A glycine lies amid the helical residues of the binding site on the target, a STAS domain-containing protein from Chromobacteriaceae. Having no side chain, it leaves a low spot in a helix that also carries serines, hydrophobic residues and, further along, charged ones. An 82-residue minibinder was varied against this site, each mutant being made from the current lead and compared with it. Every structure and binding outcome described here was computed, and none was measured.

Target sequence: MGVRLSKTADKSVIAVEGRFDFEQHEAFRACLDEALARGSGLGLEVDLSRVDYLESSALGMLLVMRDRAKAQGIEGIALTGCRGFVRKILDVASFDKFFTIH

Starting binder sequence: SDKEEELRALLKLFKIFKEYNKNDPEKARKQLKFFVEFFEELSGIELKQLSPEVIDNASDEELEEMEEELIKIMEKRIKKLQ

## E6W and F38Q

The mutant combining E6W and F38Q was predicted to perform worse against the target than the starting design. The changes put a large aromatic group in binder helix 1 and removed one from helix 2. Neither design could be placed reliably on the target, so contacts offered no explanation.

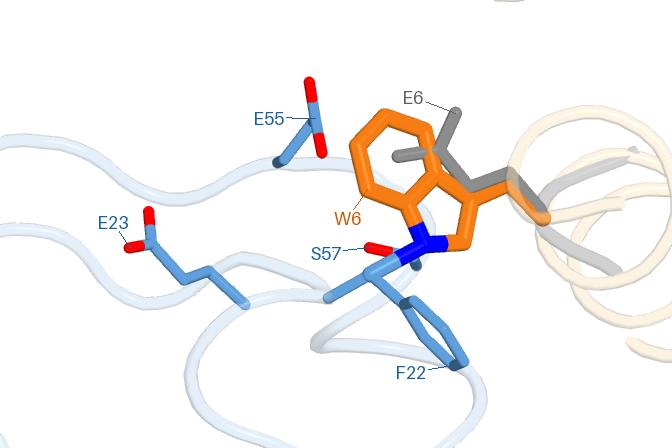
E6W, with the old binder laid onto the new pose, showing the old side chain in gray, the new in orange and target F22, E23, E55 and S57 in blue. Only one of the repeated predictions is pictured each time, with dashes for its possible hydrogen bonds; a bond that most other predictions lack is treated as absent in the text.

## F34Y

The modelled interaction was essentially unaffected by F34Y. Adding a hydroxyl to this ring in binder helix 2 left the binding mode unresolved, and the starting design remained the current lead.

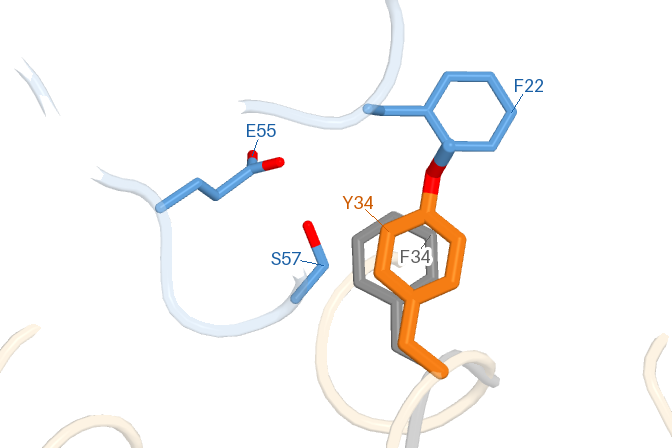
F34Y beside target F22, E55 and S57.

## F17Q

Compared with the current lead, F17Q was judged far better in predicted binding, and it was carried forward. The binder now took a defined position, with Q17 of helix 1 resting against target S56 and hydrogen bonding to its backbone. An amide can satisfy an exposed backbone group as a phenyl ring cannot, which probably helped to anchor the helix.

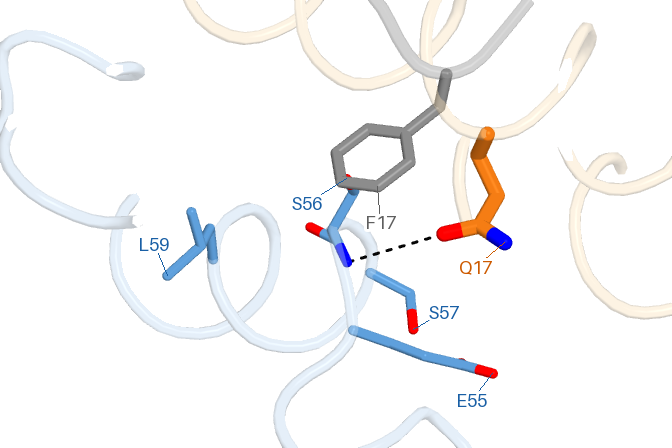
F17Q with target E55, S56, S57 and L59.

## L10K

The L10K mutant was predicted to perform far worse than the current lead. L10, in binder helix 1, had only grazed target G60 and L63, yet with lysine no reliable arrangement emerged. A charge was presumably costly so near this nonpolar surface.

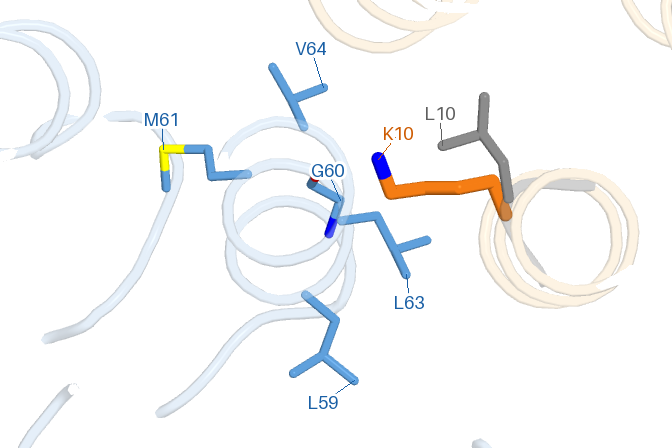
L10K, laid onto the earlier design's pose, with target L59, G60, M61, L63 and V64.

## E6T and F38Q

The computed interaction benefited from E6T and F38Q together, and both were kept. Binder E6 had formed a salt bridge with target R66 and touched F98, but also lay near the like charge of D67; T6 instead rested on target L63. In helix 2, Q38 retained the phenylalanine's contacts with target G60 and V64 while giving up S57 and M61.

Elsewhere, binder A9 reached target L63 and binder Q17 bonded to the target S57 backbone. Binder E37, however, lost its hydrogen bond to target H25, and binder K27 approached the like charge of target R19. Relief of repulsion at position 6 may have helped, but neither change was tested alone.

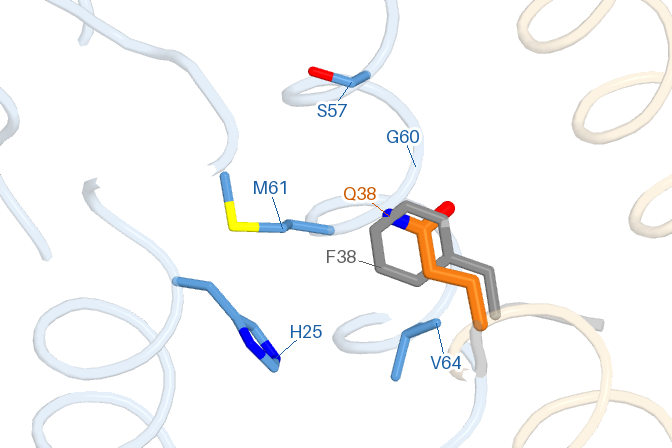
F38Q among target H25, S57, G60, M61 and V64.

## Q31N and L42S

With Q31N and L42S, predicted binding was judged far worse than that of the current lead. In binder helix 2, Q31 had touched target F22 and hydrogen bonded to E55 and S57, while binder L42 had lain against target V64 and D67. Both side chains were shortened and the placement became uncertain, so this mutant could not separate their effects.

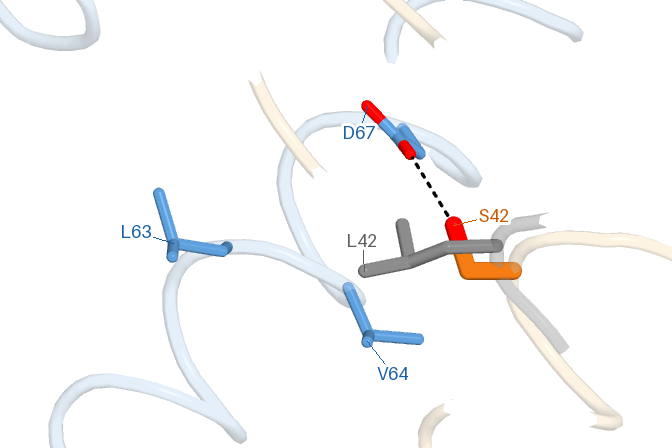
L42S with target L63, V64 and D67.

## D2E and A9G

The mutant carrying D2E and A9G, both in helix 1, performed far worse than the current lead in the predictions. Binder D2 had formed salt bridges with target R66 and K70, whereas E2 kept the first and merely touched K70. Binder G9 scarcely reached target L63 and F98, on which alanine had rested, and binder E5 and T6 also lost contact with that patch. Glycine removes a methyl group and tends to destabilize helices, making it a plausible cause, although D2E could have contributed.

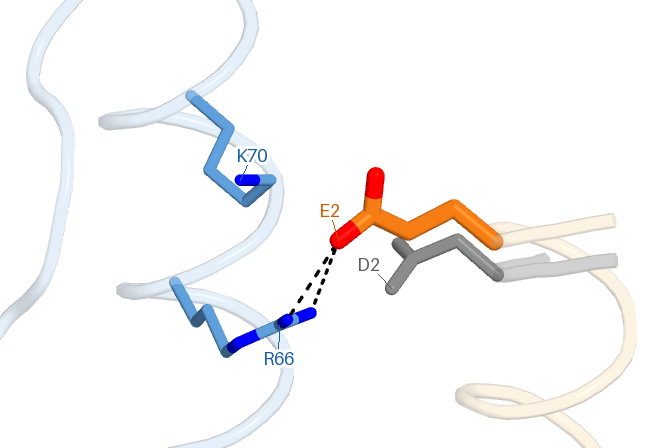
D2E beside target R66 and K70.

## T6F

The modelled interaction suffered greatly with T6F. In helix 1, the ring exchanged threonine's contact with target L63 for contacts with R66, D67 and F98, and binder D2 lost its salt bridge to target R66. Bulk here probably disturbed the neighbouring charge pairs, a reading compatible with the earlier mutant containing E6W.

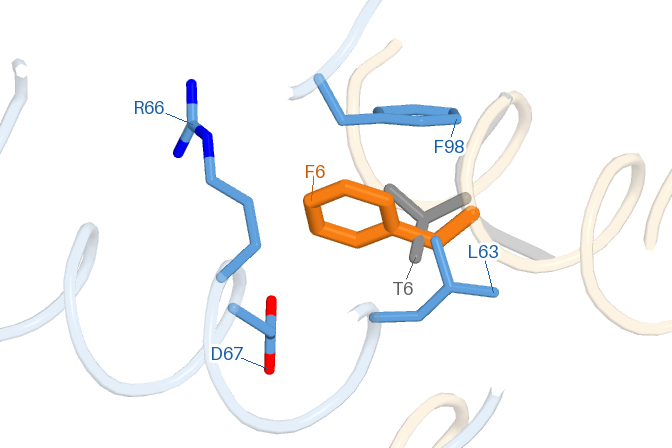
T6F with target L63, R66, D67 and F98.

## Q38H

Set against the current lead, Q38H was judged worse in computed binding. Histidine in helix 2 still met target G60 and V64 and added M61, while binder E37 regained its hydrogen bond to target H25. These gains did not explain the decline; perhaps a flexible amide fitted over the glycine better than a rigid ring.

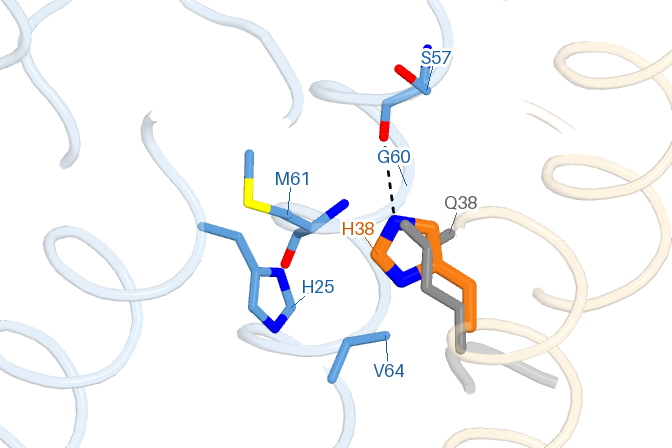
Q38H among target H25, S57, G60, M61 and V64.

## L42Y

Against the target, L42Y was predicted to perform far worse than the current lead. Leucine had joined binder helix 2 to target V64 and D67, and with tyrosine the complex had no dependable geometry. The longer, flat side chain may have been too large for that space.

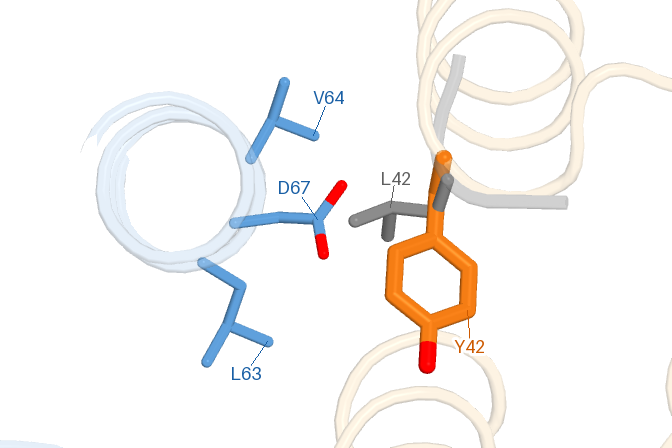
L42Y with target L63, V64 and D67.

## K3R

The predicted interaction was about the same with K3R, which was not retained. Lysine and arginine at this helix 1 position each formed a salt bridge with target D67, suggesting that either positive group would serve.

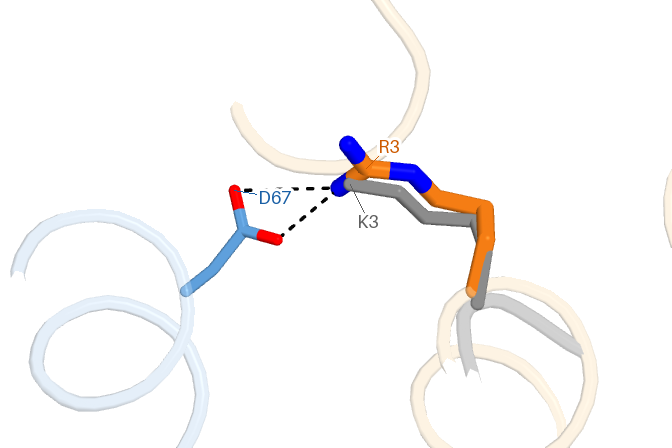
K3R beside target D67.

## E41S

The E41S mutant was judged roughly equivalent to the current lead in modelled binding and was not adopted. Serine in helix 2 preserved the contact with target V64, and binder Q38 gained a hydrogen bond to the target S57 backbone. Glutamate's length and charge therefore seemed dispensable in this background.

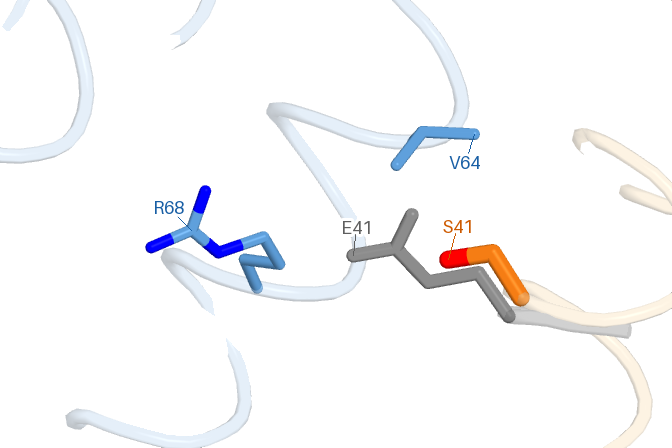
E41S with target V64 and R68.

## Q17H

The Q17H mutant was predicted to perform worse than the current lead. Binder Q17 had hydrogen bonded to the target S56 side chain and to the backbones of S56 and S57. Histidine lay against both serines and kept these bonds except the one to the S56 backbone. That loss may have been decisive, since the decline came even though binder K27 moved away from the like charge of target R19.

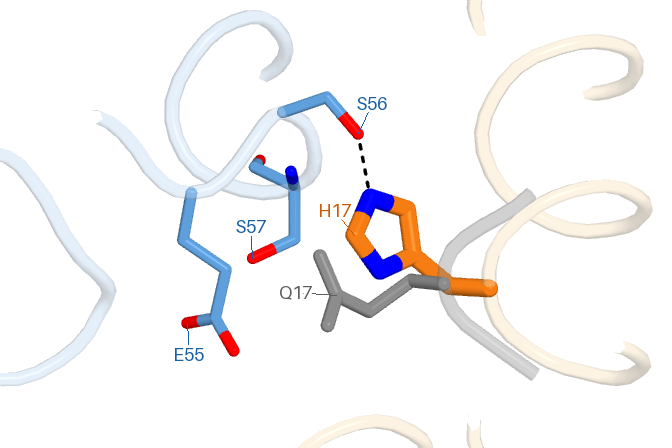
Q17H with target E55, S56 and S57.

## L42S

The computed interaction suffered severely with L42S alone. Without the leucine that had covered target V64 and D67, the binder again lacked a trustworthy placement. This change could thus have accounted for the earlier result with Q31N, whose own effect stayed unknown. Together with L42Y, it suggested a need for a medium-sized hydrophobic side chain.

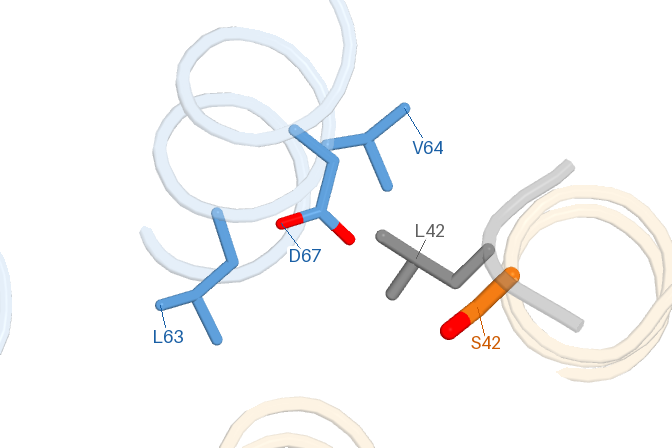
L42S beside target L63, V64 and D67.

## F34I

Predicted binding was judged better for F34I than for the current lead, and the change was kept. In binder helix 2, phenylalanine had contacted target F22, H25, S57 and M61; isoleucine touched only F22 and H25. Binder F35 now met target S56, and binder Q38 bonded to the target S57 backbone. Binder Q17 settled against target S56, keeping only its bond to that residue's backbone, while binder A9 left target L63. The smaller hydrophobic residue may have let helix 2 sit more favourably against the serines.

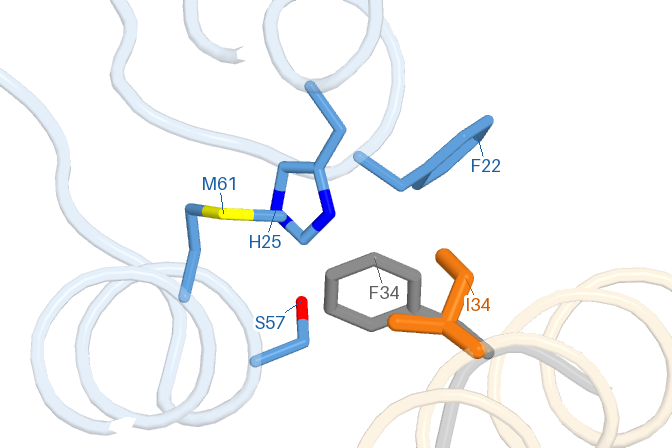
F34I with target F22, H25, S57 and M61.

## L10K in the I34 background

Made in the new current lead, L10K was predicted to perform far worse. This time the complex remained defined, with lysine against target G60, which leucine had only brushed. Binder K30 traded its contact with target F22 for a salt bridge to E23, and binder I34 and F35 parted from target H25 and S56, respectively. Accommodating a charge on helix 1 apparently disturbed the packing of helix 2.

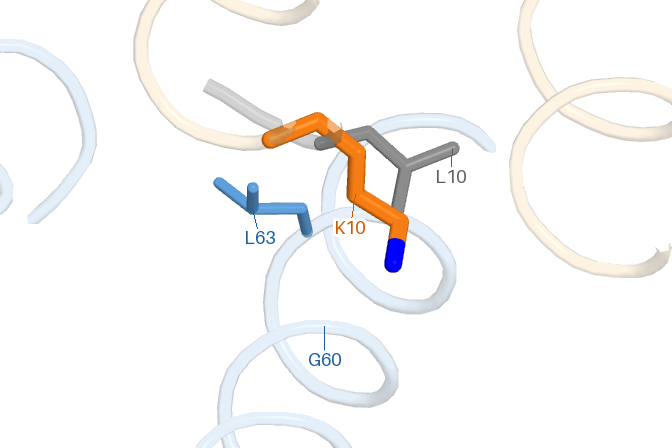
L10K beside target G60 and L63.

## The final design and the target's preferences

The best design overall carried E6T, F17Q, F34I and F38Q. Its predicted binding was far better than that of the start, and its interface was modelled with confidence.

Final binder sequence: SDKEETLRALLKLFKIQKEYNKNDPEKARKQLKIFVEQFEELSGIELKQLSPEVIDNASDEELEEMEEELIKIMEKRIKKLQ

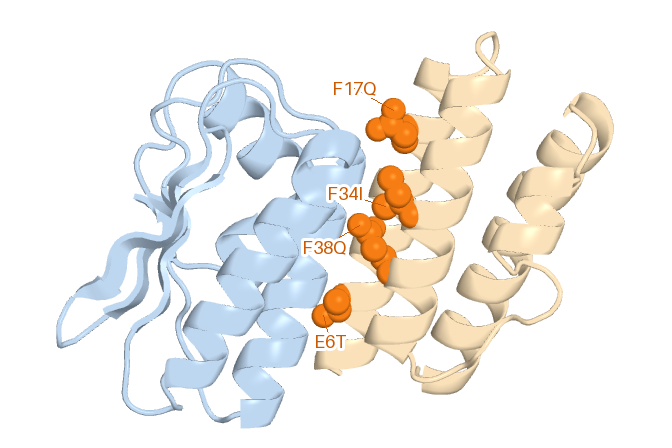
The whole final complex, with the target in pale blue, the binder in pale orange and side chains that differ from the start as orange spheres.

The predictions favoured a binder that offered amides to the target's serines and compact side chains to its hydrophobic surface. Binder Q17 and Q38 bonded to the backbones of target S56 and S57, respectively, and binder Q31 to target E55 and S57. Binder I34 covered target F22 and H25, and binder L42 met target L63, V64 and D67. On helix 1, the small T6 and A9 lay against target L63 and F98, while binder L13, never varied, contacted target S56, L59 and F95. Salt bridges completed the interface, linking binder D2 to target R66 and K70, binder K27 to target E55, and binder E37 and E41 to target R29.

In the binder, the predictions tolerated arginine at position 3 and serine at 41, and favoured keeping leucine at 10 and 42. They argued against rings at 6, 17 and 38, lysine at 10, serine or tyrosine at 42, and the pairing of D2E with A9G.